Mutations in a minibinder directed at TraD

The target was the conjugal transfer protein TraD from Chlamydiia.

Target sequence: MNQSLEEEKKKLELKKSRLDAKEKKLKEKERKIRTRRLIELGGLVAKSGIEDLNNNELLGALLEIHEARKDEAKVKKWKEKGAKAFEKEHEEKGEALVVTFDEEPERDIKSQLRDLGFSWNRFRKEWYGYGKEEEIKKMFSNAKIEKVE

Starting binder sequence: SSLADILAEIIKNPNFSKEEQKAALRGALFQSGMDLGDDFLKEIVEGSGELSDDQKEELSFLKNELKRAIESGSSAEINRALDLMEEVVSS

All structures and binding effects described here were predicted computationally rather than measured.

1. The first candidate combined I6P, E9H, E58L and E77D. Binder Ile6 had rested against target Leu38 and Leu41, Glu9 had paired with Arg34, Glu58 had contacted Phe123, and Glu77 had hydrogen-bonded to Tyr128 and Tyr130. Placed in the parent sequence, the mutations seemed unfavorable to predicted binding. No reliable pose emerged; proline may have disrupted helix 1, or the shorter aspartate may have missed the tyrosines.

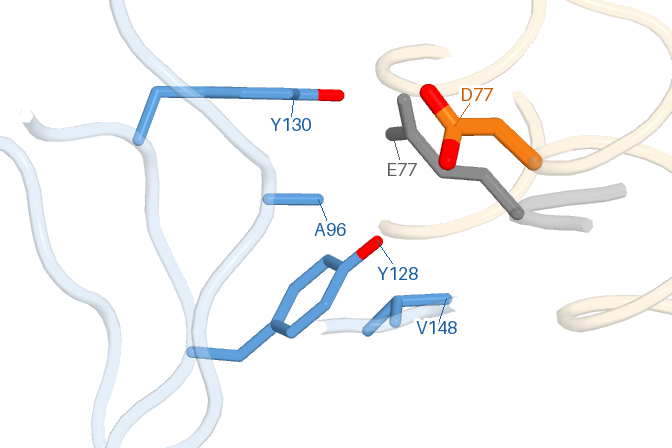
E77D, overlaid on the parent pose, with the old side chain gray, the new one orange, and target Ala96, Tyr128, Tyr130 and Val148 blue. These views use one predicted model apiece and draw its polar contacts as dashes; the discussion ignores those that don't recur across predictions.

2. D54R replaced a helix 3 aspartate that grazed target Phe123. The predicted effect on TraD binding was negligible. Arginine lay more fully against Phe123, apparently to little benefit, and was not retained.

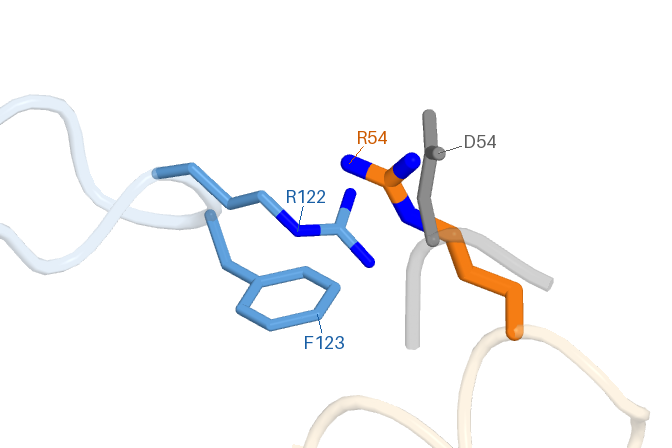
D54R beside target Arg122 and Phe123.

3. R26K altered a helix 2 arginine in marginal contact with target Asn55. The variant was expected to bind on par with the parent sequence, which was kept. The pose shifted and lysine only brushed target Leu58 and Leu62, suggesting an exchange of peripheral contacts.

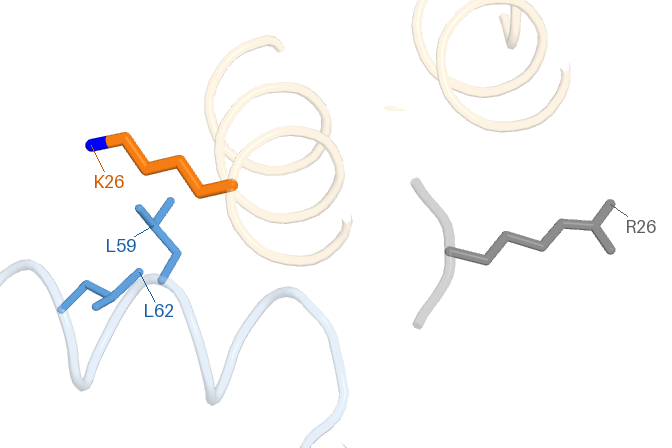
R26K near target Leu59 and Leu62, with the parent overlaid on the new pose.

4. F61L and E65V changed helix 3, where Phe61 had contacted target Asn121 and Glu65 had skimmed Tyr128. Relative to the parent sequence, the computed binding outcome was a loss. The complex was too uncertain to interpret, although valine's low helix propensity may have contributed.

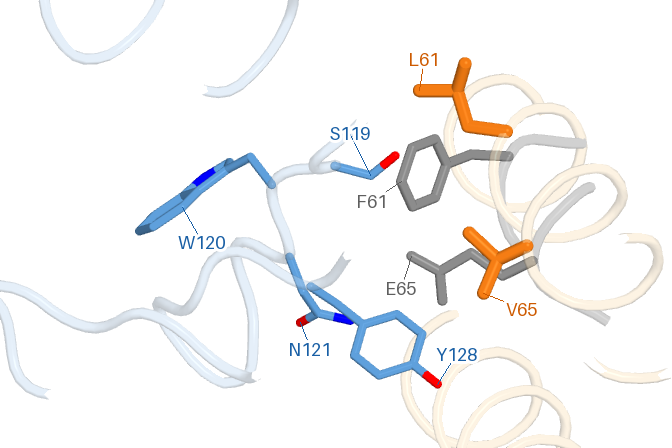
F61L and E65V near target Ser119, Trp120, Asn121 and Tyr128.

5. N15E, E57M and G73Q came together. Binder Glu57 had formed a salt bridge with target Arg122; in the binder's loops, Asn15 had grazed target Arg31, and Gly73 had approached Gly43, Leu44, Lys47 and Phe86. In short, the candidate was predicted to bind worse. It lacked a dependable pose, so a lost charge pair and crowding at position 73 remained conjectures.

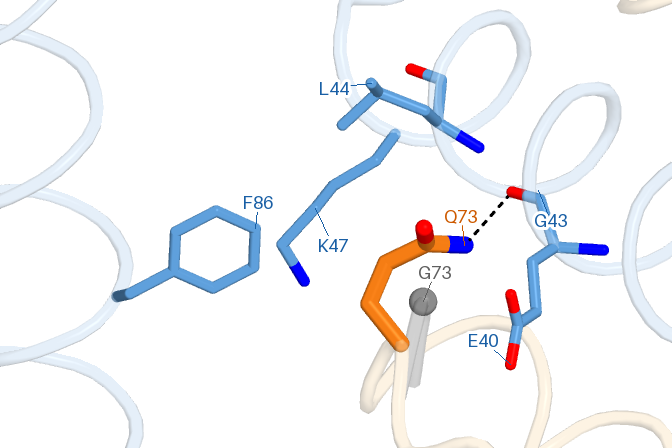
G73Q among target Glu40, Gly43, Leu44, Lys47 and Phe86.

6. This candidate carried S1D, R26D, A28M and S72W. Binder Ser1 and Arg26 had lightly touched target Arg69 and Asn55, respectively, Ala28 had no consistent partner, and Ser72 had made a backbone hydrogen bond to Lys47. The set appeared unfavorable to modelled binding. No trustworthy placement was obtained; tryptophan may have been too bulky beside the target.

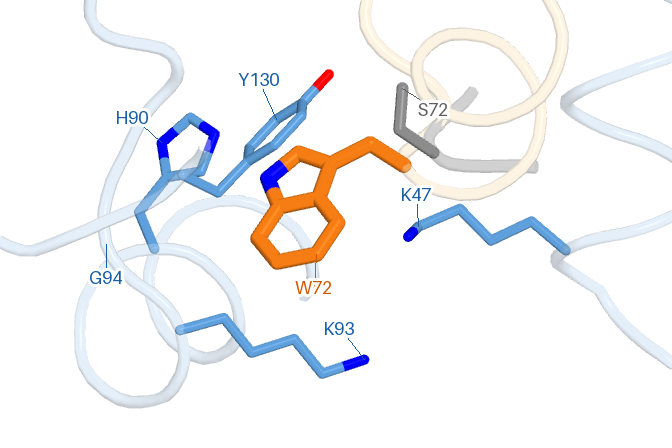
S72W near target Lys47, His90, Lys93, Gly94 and Tyr130.

7. A4N, G27E and L36N were combined. Binder Ala4 had skimmed target Leu59 and Leu63, Gly27 had lacked a stable contact, and Leu36 had rested on Leu38 and Ile39. The computed effect on TraD binding was neutral, and the parent sequence stayed. Asn36 kept both contacts, perhaps because it resembles leucine in size.

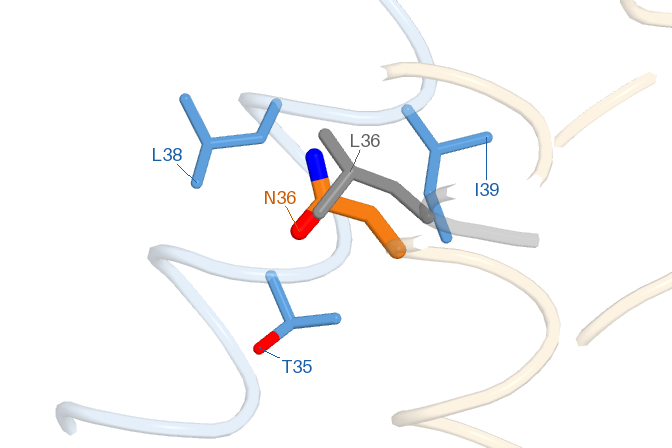
L36N beside target Thr35, Leu38 and Ile39.

8. F40Y and F61R replaced phenylalanines that had, respectively, grazed target Arg36 and lain against Asn121. The variant was expected to bind more strongly and became the parent sequence. Binder Tyr40 settled against target Lys32, Thr35 and Arg36 and hydrogen-bonded to Arg36, whereas Arg61 approached the like-charged Arg122. Tyrosine's added hydroxyl thus seemed the likelier contributor, although neither mutation was tested alone.

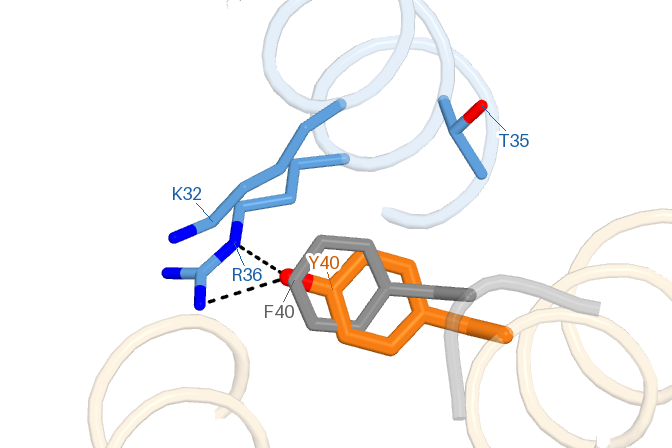
F40Y beside target Lys32, Thr35 and Arg36.

9. L36H replaced the helix 2 leucine lying on target Leu38 and Ile39. Against the parent sequence, the predicted binding outcome was a loss. Histidine kept both contacts. Since asparagine had been tolerated in candidate 7, the ring's bulk or shape was a more plausible cause than polarity alone.

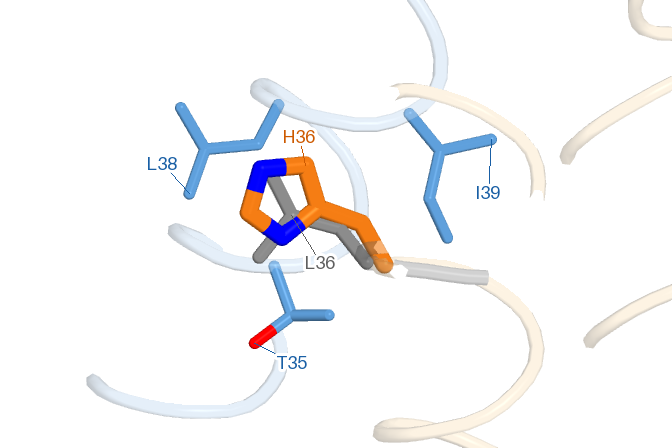
L36H beside target Thr35, Leu38 and Ile39.

10. Y40E, G49K and D54S changed the tyrosine bonded to target Arg36, a loop glycine without a regular partner, and an aspartate now paired with target Arg122. Overall, modelled binding was weaker. The pose moved, neither Glu40 nor Lys49 engaged the target steadily, and Ser54 only brushed it. Losing the aromatic contacts and the salt bridge may both have mattered.

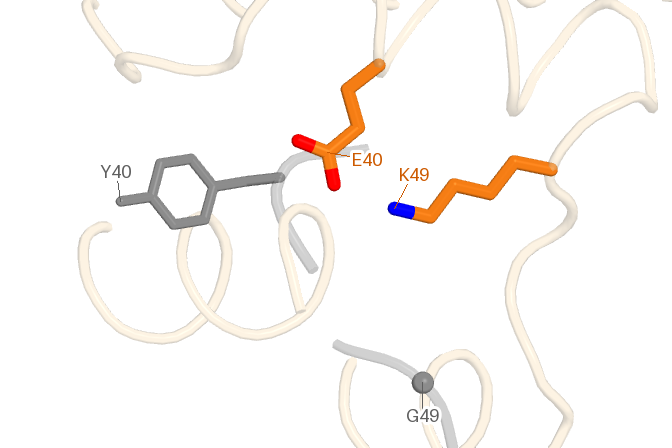
Y40E and G49K, with the parent overlaid on the new pose and no target residue close enough to draw.

11. K22A, R26K and L29F all lay in helix 2. Binder Lys22 had no persistent contact, Arg26 had hydrogen-bonded to the backbone of target Glu51 and Leu53, and Leu29 had contacted Val45 and Leu58. Together they seemed detrimental to predicted binding. Ala22 met target Glu51 and Asp52, Lys26 met Ala46 and Glu51, and Phe29 met Val45 and Ala46. The missing hydrogen bonds or the larger ring may have been responsible.

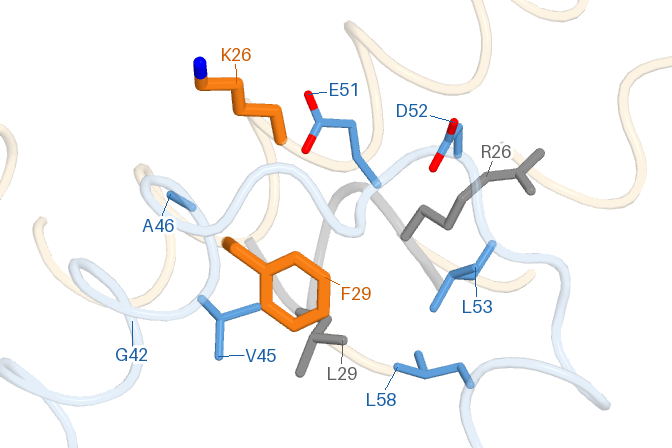
L29F and R26K near target Val45, Ala46, Glu51, Leu53 and Leu58.

12. G47S altered a helix 2 glycine that made no lasting target contact. Essentially no effect on TraD binding was predicted, and the mutation was set aside. Serine likewise found no partner, which probably explained the tolerance.

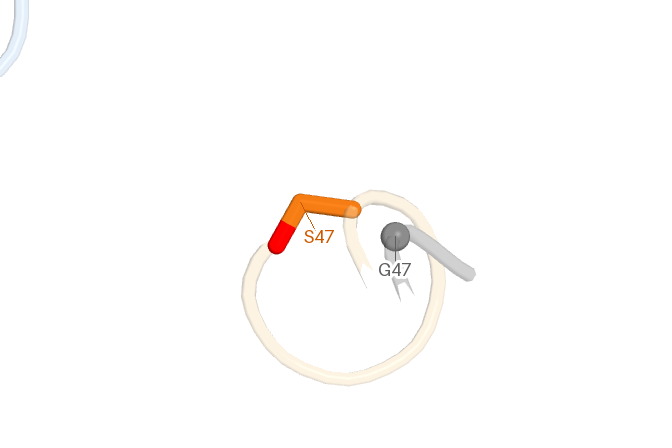
G47S, with no target residue close enough to draw.

13. R26K was combined with G33L and E43D. Binder Arg26 had bonded to the target backbone at Glu51 and Leu53, Gly33 had skimmed Ile39 and Gly42, and Glu43 had paired with Arg31. The variant was expected to bind far more strongly and became the parent sequence. Lys26 hydrogen-bonded to the backbone of target Ala46, Leu33 covered Gly42, Asp43 kept the salt bridge, and binder Lys22 gained a bond to the backbone of target Gly49. Leucine plausibly filled space left by the target's Gly42, but its contribution was not isolated.

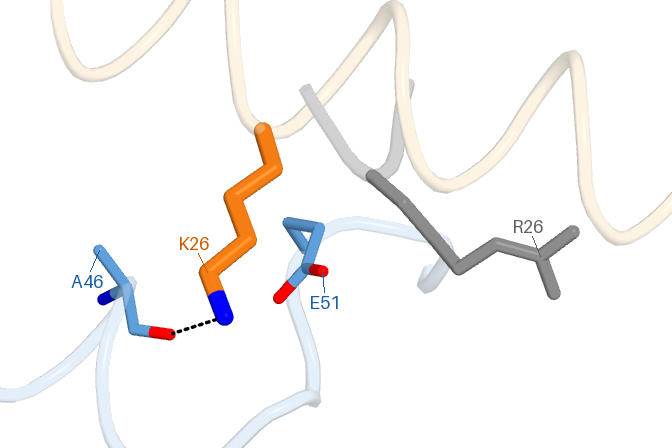
R26K beside target Ala46 and Glu51, with the parent overlaid on the new pose.

14. L82F replaced a helix 4 leucine resting on target Arg36. Compared with the parent sequence, the computed binding outcome was a gain, and the mutation was carried forward. Phenylalanine contacted both Arg36 and Ile39, suggesting that its larger ring covered more of the target helix's nonpolar surface.

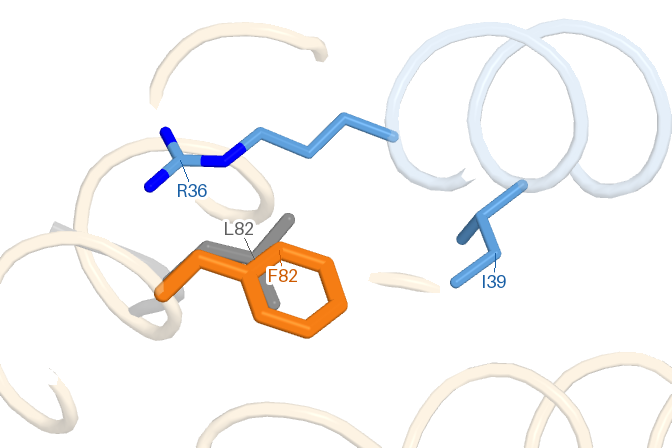
L82F beside target Arg36 and Ile39.

15. L25F, E65N and A76S followed. Binder Leu25 had contacted target Asp52, Glu65 had lain on Tyr128, and Ala76 had met Val148 and Glu149. On balance, the candidate was predicted to bind less well. Those contacts persisted and offered no explanation, although the loss of the salt bridge between binder Glu57 and target Arg122 may have contributed.

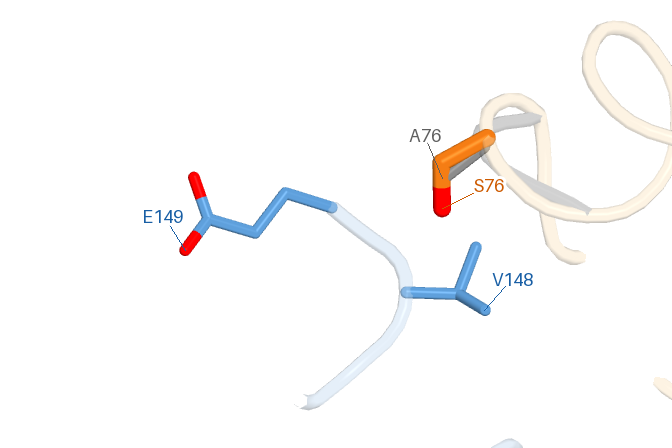
A76S beside target Val148 and Glu149.

16. This candidate carried L25Q, F30Y, G47S and D54P. Binder Leu25 had contacted target Asp52, Phe30 had rested on Ala46, Gly47 had no steady partner, and Asp54 had paired with Arg122. The set appeared favorable to predicted binding and entered the parent sequence. Gln25 and Tyr30 kept the same partners, Ser47 remained free, and Pro54 lay against Arg122 without a salt bridge. The contacts did not explain the gain, though glutamine may suit the acidic Asp52 better than leucine.

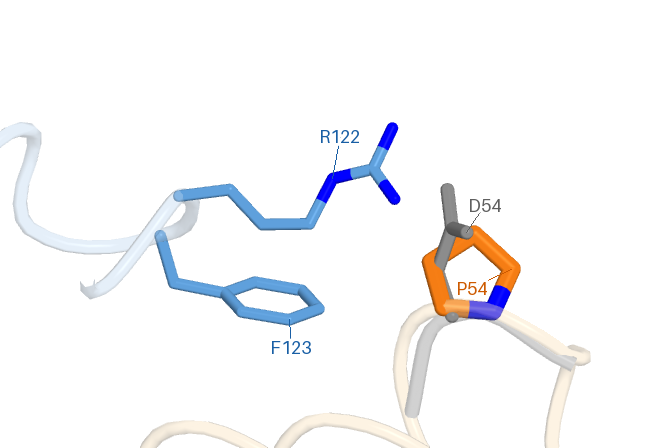
D54P beside target Arg122 and Phe123.

17. Y30R and E65L changed residues lying against target Ala46 and Tyr128, respectively. The modelled effect on TraD binding was neutral, and neither was retained. Both contacts survived, and added packing elsewhere may have offset the loss of the salt bridge from binder Glu57 to target Arg122.

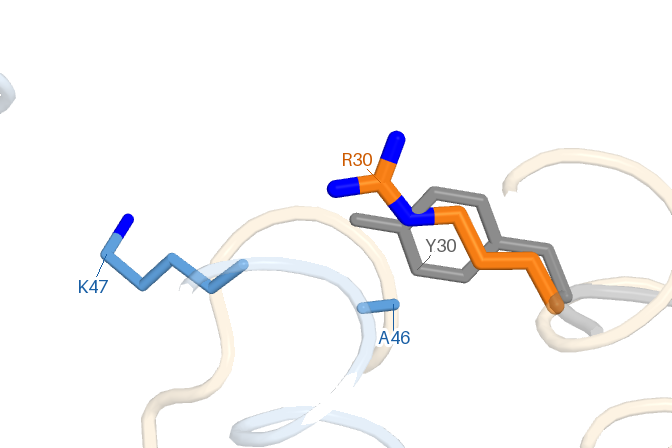
Y30R beside target Ala46 and Lys47.

Candidate 16 was the best design overall, with predicted binding far better than that of the starting binder and a confidently modelled interface. It carried L25Q, R26K, F30Y, G33L, F40Y, E43D, G47S, D54P, F61R and L82F.

Final binder sequence: SSLADILAEIIKNPNFSKEEQKAAQKGALYQSLMDLGDDYLKDIVESSGELSDPQKEELSRLKNELKRAIESGSSAEINRAFDLMEEVVSS

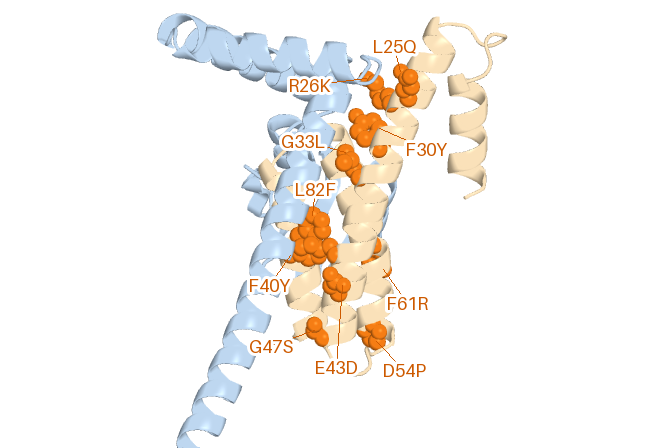
The final complex, with the target pale blue, the binder pale orange, and side chains differing from the start shown as orange spheres.

The predictions favored a binder that covered the target's helical surface from Lys32 to Ala46 with nonpolar and aromatic side chains: leucines at 29, 33 and 36, isoleucines at 70 and 78, a hydrogen-bonding tyrosine at 40, and phenylalanine at 82. Only the last was shown to help as a single mutation. In the best model, binder Lys22 and Lys26 donated hydrogen bonds to the target backbone, and Lys22 also paired with target Glu51 and Asp52.

Acidic binder residues met the target's arginines: Asp43 paired with Arg31, Glu57 with Arg122, Asp83 and Glu86 with Arg36, and Glu87 with Arg124. Binder Glu77 hydrogen-bonded to target Tyr130, as did Ser75 and Asn79 to target Glu40, although most of these helix 4 positions were never varied. Binder positions 30, 47 and 54 accepted more than one side chain.

The predictions disfavored histidine at binder position 36. Less certainly, because the mutations came in groups, they argued against proline at 6, glutamate at 40, larger residues at 29, 72 and 73, and replacing the glutamates at 57 and 77.